The target was an SRPBCC family protein, with the sequence: MPRVERKIEIDAARGNVFEILDDTHMGPKWNLAATEVNEISEGKFAVKSTVGDFTTIRTETIENEKISLKIEGGIFTSMGYILTPKGDKVEATIWGEFDDEKNEKLLLKAGEILLESLKRYAEFLEVGGNPEDFNKKQITVAP

The starting antibody Fv, its VH and VL each numbered sequentially, was: VH: EVQLLESGGDLIQPGGSLRLSCAASGVNIGDISLSWVRQAPGKGLEWVSIIDYDGKIYYADSVKGRFTISRDNSKNTLYLQMHSLRAEDTAVYYCARYKRLSGFKVWGKGTTVTVSS VL: DIVMTQSPSFLSASVGDRVTITCRASQGIGARLAWYQQKPGKAPKLLIQAASLLRSGVPSRFSGSGSGTEFTLTISSLQPEDFATYYCQQNKGYPLTFGQGTKVEIK

The predicted pose of the binder on its target:
């Protein structure tokens, strides 16, 4: 099964980054790839996103380390996050599995956007930023 | 789903000792931050102590030197060992899961400690 | 220590009323503030995290605002199940501290 993976280094506490990812309801607040998230049942969410509409189902949670999701109805079948300590910082990895290889480039880009969103939000909160002041659409791309 | 259940509350005389337990399910307690929060009758909430997921321990000044927080990962249980109990320690003691960005997300039902002559 | 002061300590209101509770921190805490609801004989329940973010399952009539030292909890149209005591709590630093509470009673 085809798989994509992206990584980013975040200057924030691993537990705080995990808390952001774990709070599925708050995804649209920070994640530029997500526009709407609604709970269907415990651990099951309907998501409207830049890569289409789908349902997420939480399949594995390892506190502060890992979240895995099954995907229904979208262009991919599963995804997840891995948090790896890097001294005072954390490396966040996003991965996705999908059937149709034509979707690889789209999913790679969505993963990059998600990780940049996560980094900006986590670092903003780390210094005491108010979530109401966060503008997720201000994505910085390195030259 | 994380659930917390406290036990060990009792009626005790001033100067006595008591150990509270908080049994956790749905998570390994070594992976989370757990706290004791108490509430005296008719009064507000008071934080007592915490053991963070990385093992760091903190106490409120009012209990420092008298109370010891600990955990037993093999029993998935948090403890609060209380010594030199005073009337002002009379309260419902809650076990609560702490998250640094959120606060106390999960609470037990509480256990009642009464310190009275 | 960061002292949290709630106002009012007590209010009487009717169903449908707009209710506002304020919380002041003795020093800046950014948005590191939570609001809890507690009904008699029950454990507290987290309503709002990070000053303004509603927890999953909390009715949209609840809202929070503020940053730094001044914060508010608003109930836009009070319902019968909202009669309770409300607490703010700073989570910027240890010791973690709560406001003294605000009891909301039926008029």
């Amino acid at each position: 099964m085809p798989r994509v993976e992206r990584k980013i280094e975040i200057d924030a506490a691993r537990g705080n980054v995990f808390e952001i990812l774990d709070d599925t309801h708050m995804g649209p607040k920070w994640n530029l790839a997500a526009t709407e998230v609604n709970e269907i049942s415990e651990g099951k969410f309907a998501v409207k996103s830049t890569v289409g509409d789908f349902t997420t189902i939480r399949t594995e949670t390892i506190e502060n380390e890992k979240i895995s999701l099954k995907i229904e109805g979208g262009i991919f079948t599963s995804m997840g996050y891995i948090l790896t300590p890097k001294g005072d910082k954390v490396e966040a990895t996003i991965w996705g599995e999908f059937d149709d290889e034509k979707n690889e480039k789209l999913l790679l880009k969505a993963g990059e956007i998600l990780l940049e969103s996560l980094k900006r939000y986590a670092e903003f909160l780390e210094v005491g930023g108010n979530p109401e002041d966060f503008n997720k659409k201000q994505i910085t791309v390195a030259p | 789903e994380v659930q917390l259940l406290e036990s060990g509350g009792d009626l005790i005389q001033p100067g006595g000792s008591l150990r509270l337990s908080c049994a956790a399910s749905g998570v390994n307690i070594g992976d989370i931050s757990l706290s004791w929060v108490r509430q005296a009758p008719g009064k507000g909430l008071e934080w007592v102590s915490i053991i963070d997921y990385d093992g760091k321990i903190y106490y409120a000044d009012s209990v420092k030197g008298r109370f010891t927080i600990s955990r037993d990962n093999s029993k998935n249980t948090l403890y609060l060992q209380m010594h030199s109990l005073r009337a002002e320690d009379t309260a419902v003691y809650y076990c609560a899961r702490y998250k640094r960005l959120s606060g106390f997300k999960v609470w037990g039902k509480g256990t009642t400690v009464t310190v009275s002559s | 220590d960061i002292v949290m002061t709630q106002s009012p300590s007590f209010l009487s209101a009717s169903v449908g009323d707009r209710v506002t509770i304020t919380c002041r921190a003795s020093q800046g805490i950014g948005a590191r503030l939570a609001w809890y609801q507690q009904k008699p004989g029950k454990a507290p329940k987290l309503l709002i995290q990070a000053a303004s973010l509603l927890r999953s399952g909390v009715p949209s009539r609840f809202s929070g605002s503020g940053s730094g030292t001044e914060f508010t909890l608003t109930i836009s149209s009070l319902q019968p199940e909202d009669f309770a005591t409300y607490y703010c709590q700073q989570n910027k630093g240890y010791p973690l501290t709560f406001g003294q509470g605000t009891k909301v009673e039926i008029k």

Every structure and effect described here came from computational prediction, and none was confirmed by experiment.

The first step combined VH D31R, R97N, K99N and L101D. VH D31, R97 and K99 all met the target's E63, the latter two through salt bridges, while VH L101 lay against the target's N16, E19 and I20. The variant was predicted to grip far less firmly than the starting design, which remained the running best. It had no reliable pose, but removing the salt bridges and putting a carboxylate beside the target's E19 were both plausible costs.

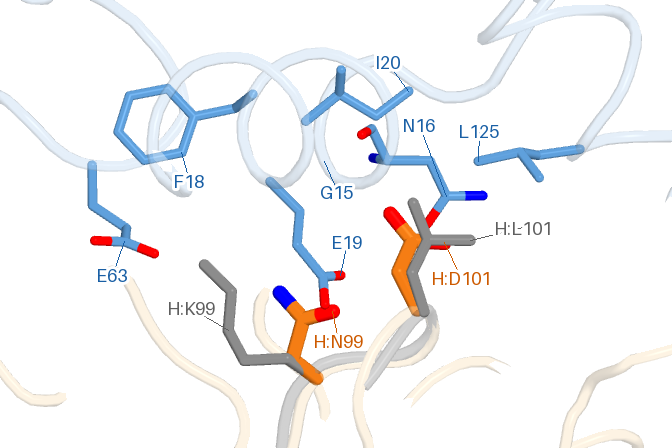
VH L101D and K99N laid onto the earlier pose near the target's N16, E19, I20 and E63, with old side chains gray, new ones orange and target residues blue. Only one of the repeated predictions is pictured each time, with dashes for its possible hydrogen bonds; the text counts only contacts that most of the models share.

Next came VL G30N, at a CDR-L1 glycine that only grazed the target's G128. The predicted hold tightened, and this became the running best. The asparagine rested against G128, probably filling space that glycine had left empty, and the gain came despite a lost hydrogen bond from VL Q49 to the target's D23.

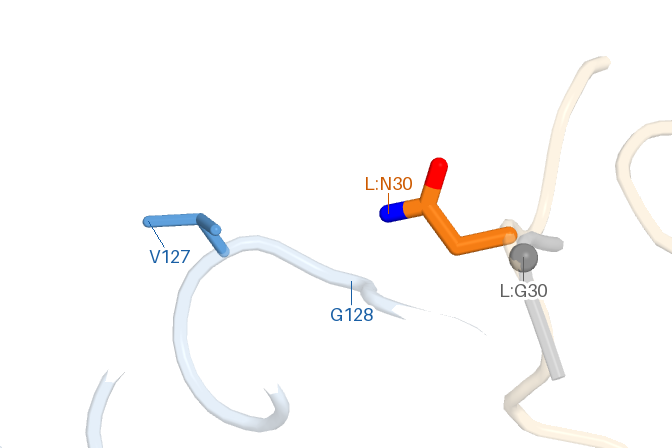
VL G30N beside the target's V127 and G128.

VH S102K replaced a CDR-H3 serine that hydrogen-bonded to the target's E19 through both backbone and side chain. The predicted outcome was a large loss of affinity, and the serine stayed. No dependable pose emerged. Lysine might seem a natural partner for glutamate, but this spot probably needed a short hydrogen-bonding group and had little room for more.

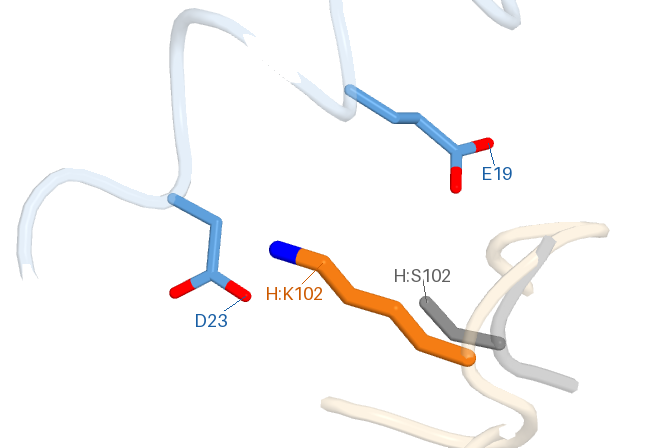
VH S102K with the target's E19 and D23.

VH K99R changed a CDR-H3 lysine that, in the running best, leaned on the target's E19 and formed salt bridges with D22 and E63. In simulations of the complex, the variant bound far more favorably, and it was carried forward. Arginine kept exactly the same partners. Its broad guanidinium group may simply have spanned the carboxylates with better geometry than lysine's single amino group.

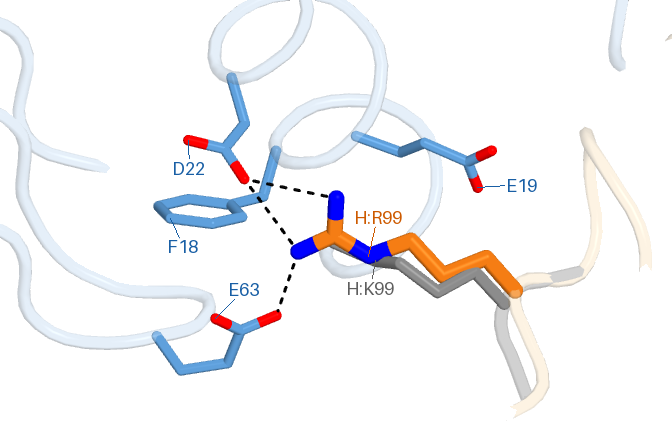
VH K99R among the target's F18, E19, D22 and E63.

VL L53S altered a CDR-L2 leucine that nestled against the target's M26 and P131. The change was expected to weaken binding and was not kept. Serine made no lasting contact, and extra packing by VH Y53 and R99 did not compensate. The methionine and proline apparently wanted a nonpolar side chain long enough to reach them.

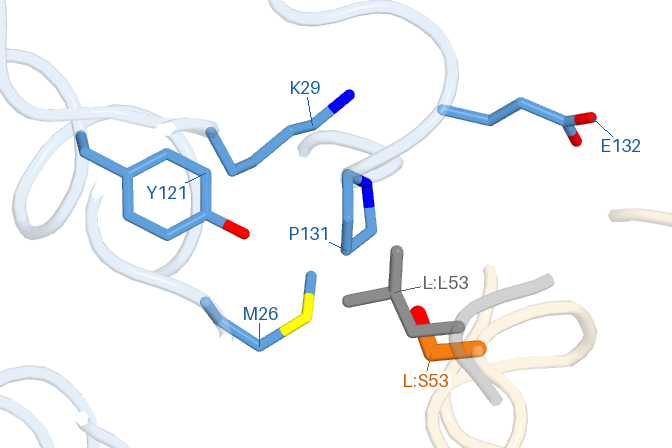
VL L53S near the target's M26, Y121 and P131.

The following step made VL Q49H, S52T, L53A and L54Y together. Besides the leucine just discussed, it involved VL S52, which rested on the target's E132, and VL Q49 and L54, which only skimmed D23 and the H25–M26 pair, respectively. The computed effect was unfavorable, so the running best stood. VL T52 hydrogen-bonded to the target's N130, but the other new residues made no persistent contact, and VH L101 slipped off the target's I20. Shortening VL L53 again looked costly, though it could not be blamed alone.

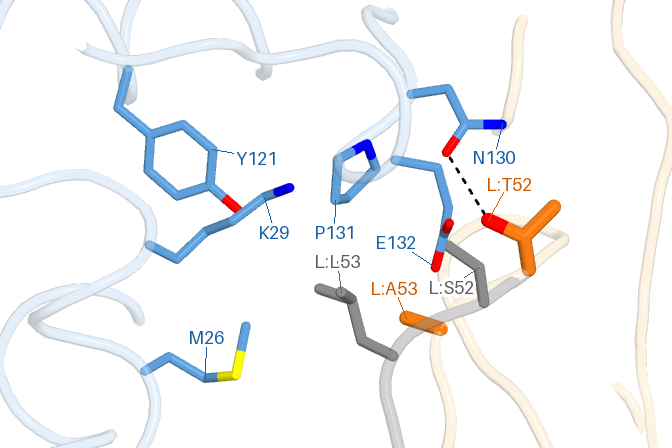
VL L53A and S52T near the target's M26, N130, P131 and E132.

VH R99F and L101I were then paired with VL S52L and R55K. The VH residues held the target's D22 and E63 and its N16–I20 stretch, respectively; VL S52 touched the target's E132, and VL R55 just reached H25. This binder was predicted to grip much less firmly and was set aside. It could not be placed with confidence. My chief suspect was the phenylalanine, which offered no charge to the acidic cluster.

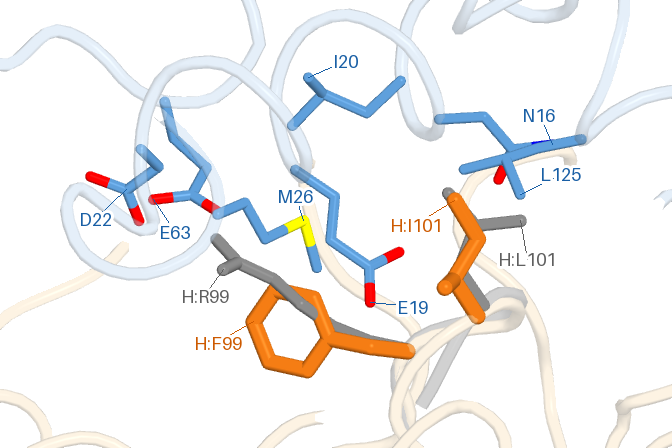
VH L101I and R99F with the target's E19, I20, D22 and E63.

Another step joined VH D31G, Y53T and R99N with VL L53F. VH D31 had contacted the target's E63 and N64, and VH Y53 had lain on G15 and hydrogen-bonded to its backbone. VH R99 and VL L53 had served the acidic cluster and the M26–P131 patch. The modelled hold loosened greatly, and nothing was kept. With the pose uncertain and several anchors altered at once, the cause was unclear, although the charge at VH 99 was again missing.

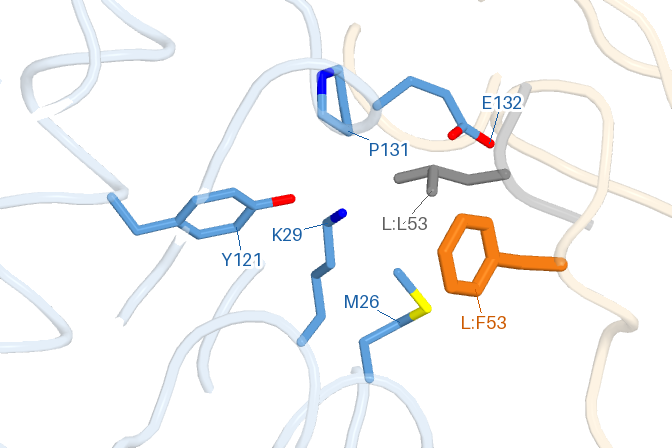
VL L53F near the target's M26, Y121 and P131.

VL L54P replaced a leucine in only glancing contact with the target's H25 and M26. Predicted affinity was essentially unchanged, and the leucine was retained. Proline brushed the same residues, suggesting that this side chain contributed little and that the loop could accept a more constrained backbone.

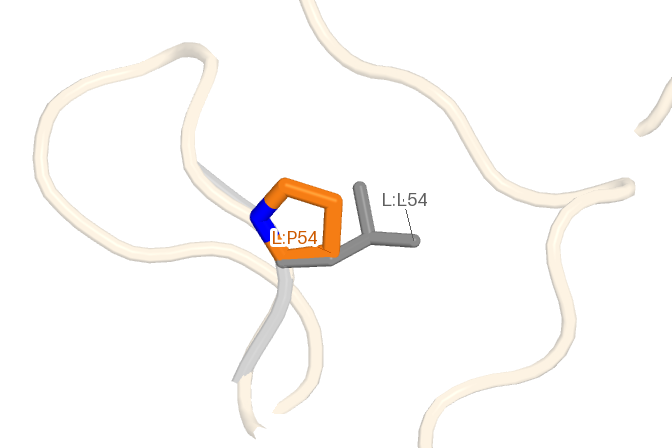
VL L54P, with no target residue close enough to be drawn.

VH I32L exchanged a CDR-H1 isoleucine, which sat against the target's E63, for its isomer. The simulated variant bound about as favorably as the running best and did not displace it. Leucine made the same contact, and VH R99 added some packing on the target's D22. Either branching pattern seemed adequate.

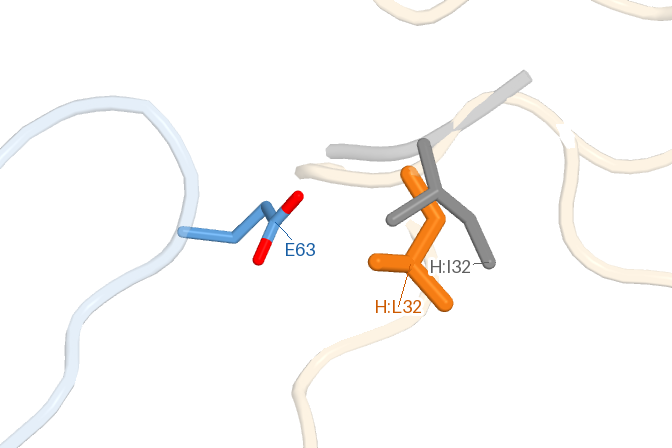
VH I32L beside the target's E63.

VH R99N was next combined with VL N30L, L54M and S56A. The arginine had bridged the target's D22 and E63, while the VL residues had touched G128, the edge of H25 and M26, and H25, respectively. The set was expected to weaken binding greatly and was dropped. The VL contacts largely survived, but VH N99 hydrogen-bonded to the target's G15 backbone and N16 in place of the salt bridges. VH Y53 lost the target's G15, and VH L101 lost its backbone bond to E19. Although VH K105 found a salt bridge to E19, the pattern suggested that the arginine had helped keep the VH loops seated.

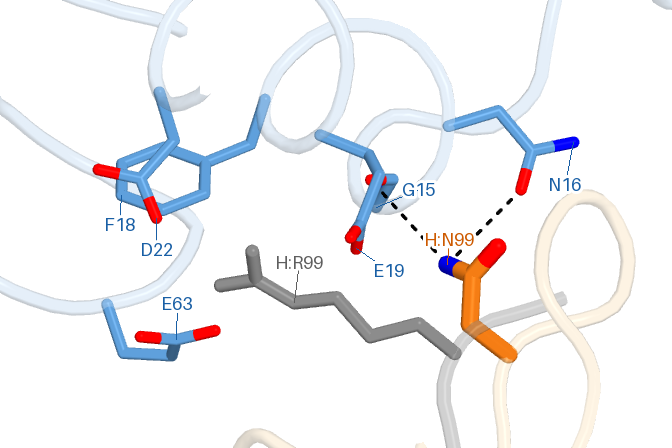
VH R99N with the target's G15, N16, D22 and E63.

A further step made VH I32L, D54E, R100Q and K105D. VH I32 lay on the target's E63, VH R100 only brushed A13, N16 and E19, and VH D54 and K105 had no regular partner. The computed effect was favorable, and all four changes entered the running best. VH Q100 packed against the target's N16 and hydrogen-bonded to it, while its backbone bonded to E19. VH Y53 extended its packing to the target's R14 and N64, though VH D31 came close to the like-charged E65. Glutamine was the likeliest contributor, since VH I32L alone had been neutral and the new acids stayed off the target, but it was never tested separately.

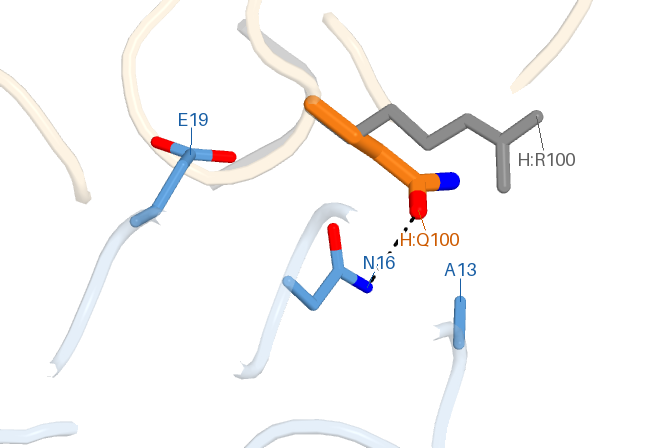
VH R100Q with the target's A13, N16 and E19.

VH Y53F and L101I were then tried with VL R32Y and L53Y. VH Y53 had covered the target's R14, G15 and N64 and bonded to the G15 backbone, and VH L101 had occupied its usual patch. VL R32 had bonded to the target's backbone at L125 and E126, and VL L53 had rested on P131. The variant was predicted to grip less firmly and was not adopted. VH I101 and VL Y32 preserved their predecessors' contacts, and VL Y53 added hydrogen bonds to the target's D23 and M26 backbone. However, VH F53 lost the bond to G15, and VL S52 traded a bond to the target's E132 for one to N130. The missing VH hydroxyl or the lost VL charge may have mattered, but the contacts did not settle it.

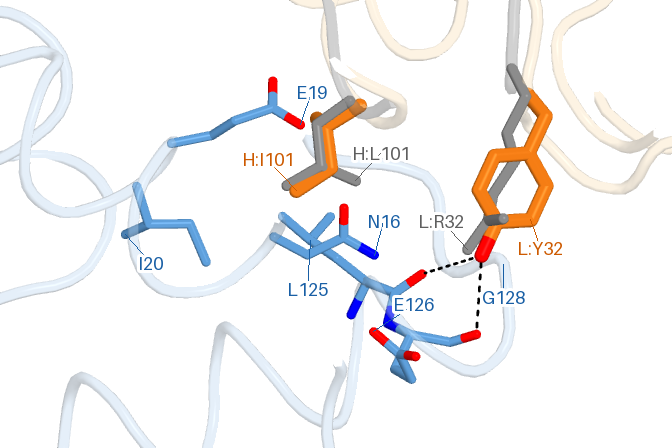
VH L101I and VL R32Y near the target's N16, E19, I20, L125 and E126.

VH R97W and L101F came with VL R32K and S52L. The original residues engaged the target at, in order, E63, the N16–I20 stretch, the L125–E126 backbone and E132. The predicted hold loosened sharply, leaving the running best in place. There was no trustworthy pose to inspect; the large rings may have crowded CDR-H3, and tryptophan could not replace a salt bridge.

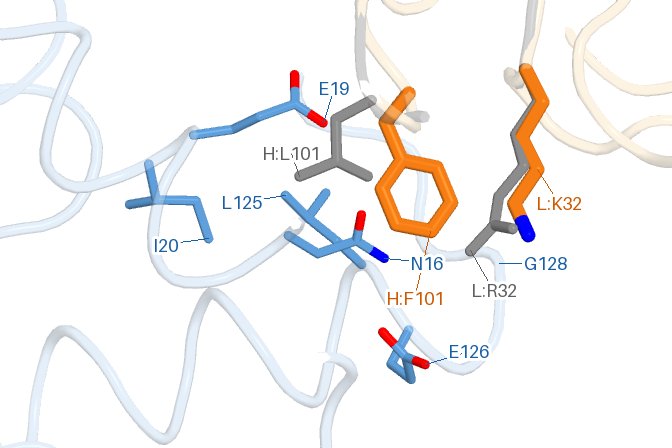
VH L101F and VL R32K laid onto the earlier pose near the target's E19, I20, L125 and E126.

VH L32D, R99F and S102Q were combined with VL S52A. VH L32 and R99 both met the target's E63, the arginine also reaching D22, while the VH and VL serines hydrogen-bonded to E19 and E132, respectively. The prediction was a large loss of affinity, and the changes were discarded. The binder found no convincing pose, perhaps because the acidic cluster had lost a positive partner and gained a negative neighbor.

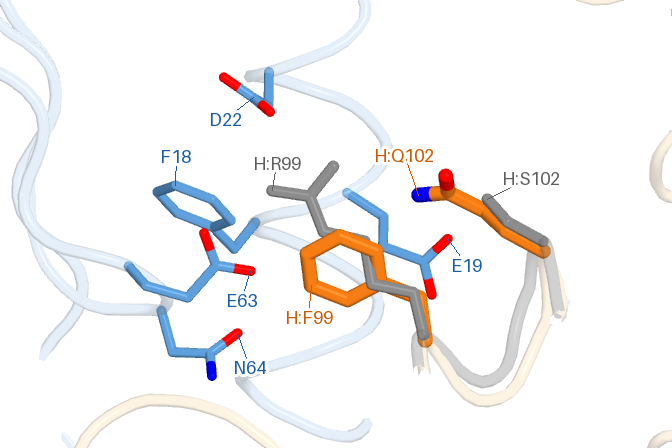
VH R99F and S102Q laid onto the earlier pose near the target's E19, D22 and E63.

The best design overall carried VH I32L, D54E, K99R, R100Q and K105D, plus VL G30N. It had a confidently modelled interface and was predicted to bind far better than the start.

Its sequence was: VH: EVQLLESGGDLIQPGGSLRLSCAASGVNIGDLSLSWVRQAPGKGLEWVSIIDYEGKIYYADSVKGRFTISRDNSKNTLYLQMHSLRAEDTAVYYCARYRQLSGFDVWGKGTTVTVSS VL: DIVMTQSPSFLSASVGDRVTITCRASQGINARLAWYQQKPGKAPKLLIQAASLLRSGVPSRFSGSGSGTEFTLTISSLQPEDFATYYCQQNKGYPLTFGQGTKVEIK

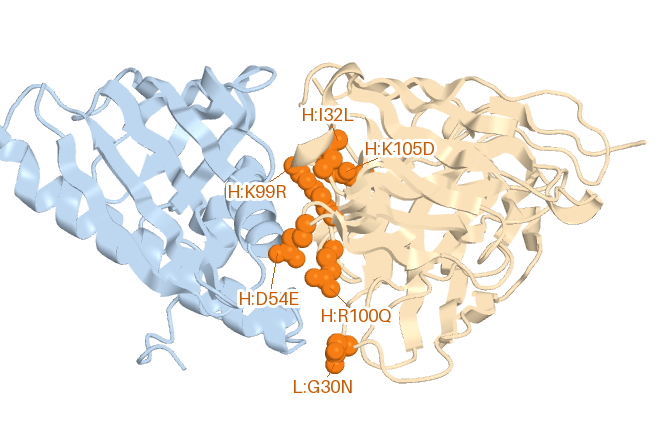
The final complex, with the target pale blue, the binder pale orange and side chains that differ from the start as orange spheres.

The predictions favored, above all, a CDR-H3 matched to the target's E19, D22 and E63. That meant arginine at VH 99, supported by VH R97, and a small hydrogen-bonding serine at VH 102. The target's N16–I20 stretch suited an aliphatic side chain at VH 101 and probably glutamine at VH 100, while VH Y53 supplied a ring and a hydroxyl at G15. In VL, the models favored asparagine over glycine at 30 and leucine at 53 against the target's P131, with VL R32 and S52 providing hydrogen bonds. VH 32 accepted either leucine or isoleucine, and VL 54 tolerated proline.

The clearest things to avoid were lysine at VH 102 and shrinking VL L53. Every variant lacking positive charge at VH 97 or 99 was also predicted to bind far worse, though each carried other changes too.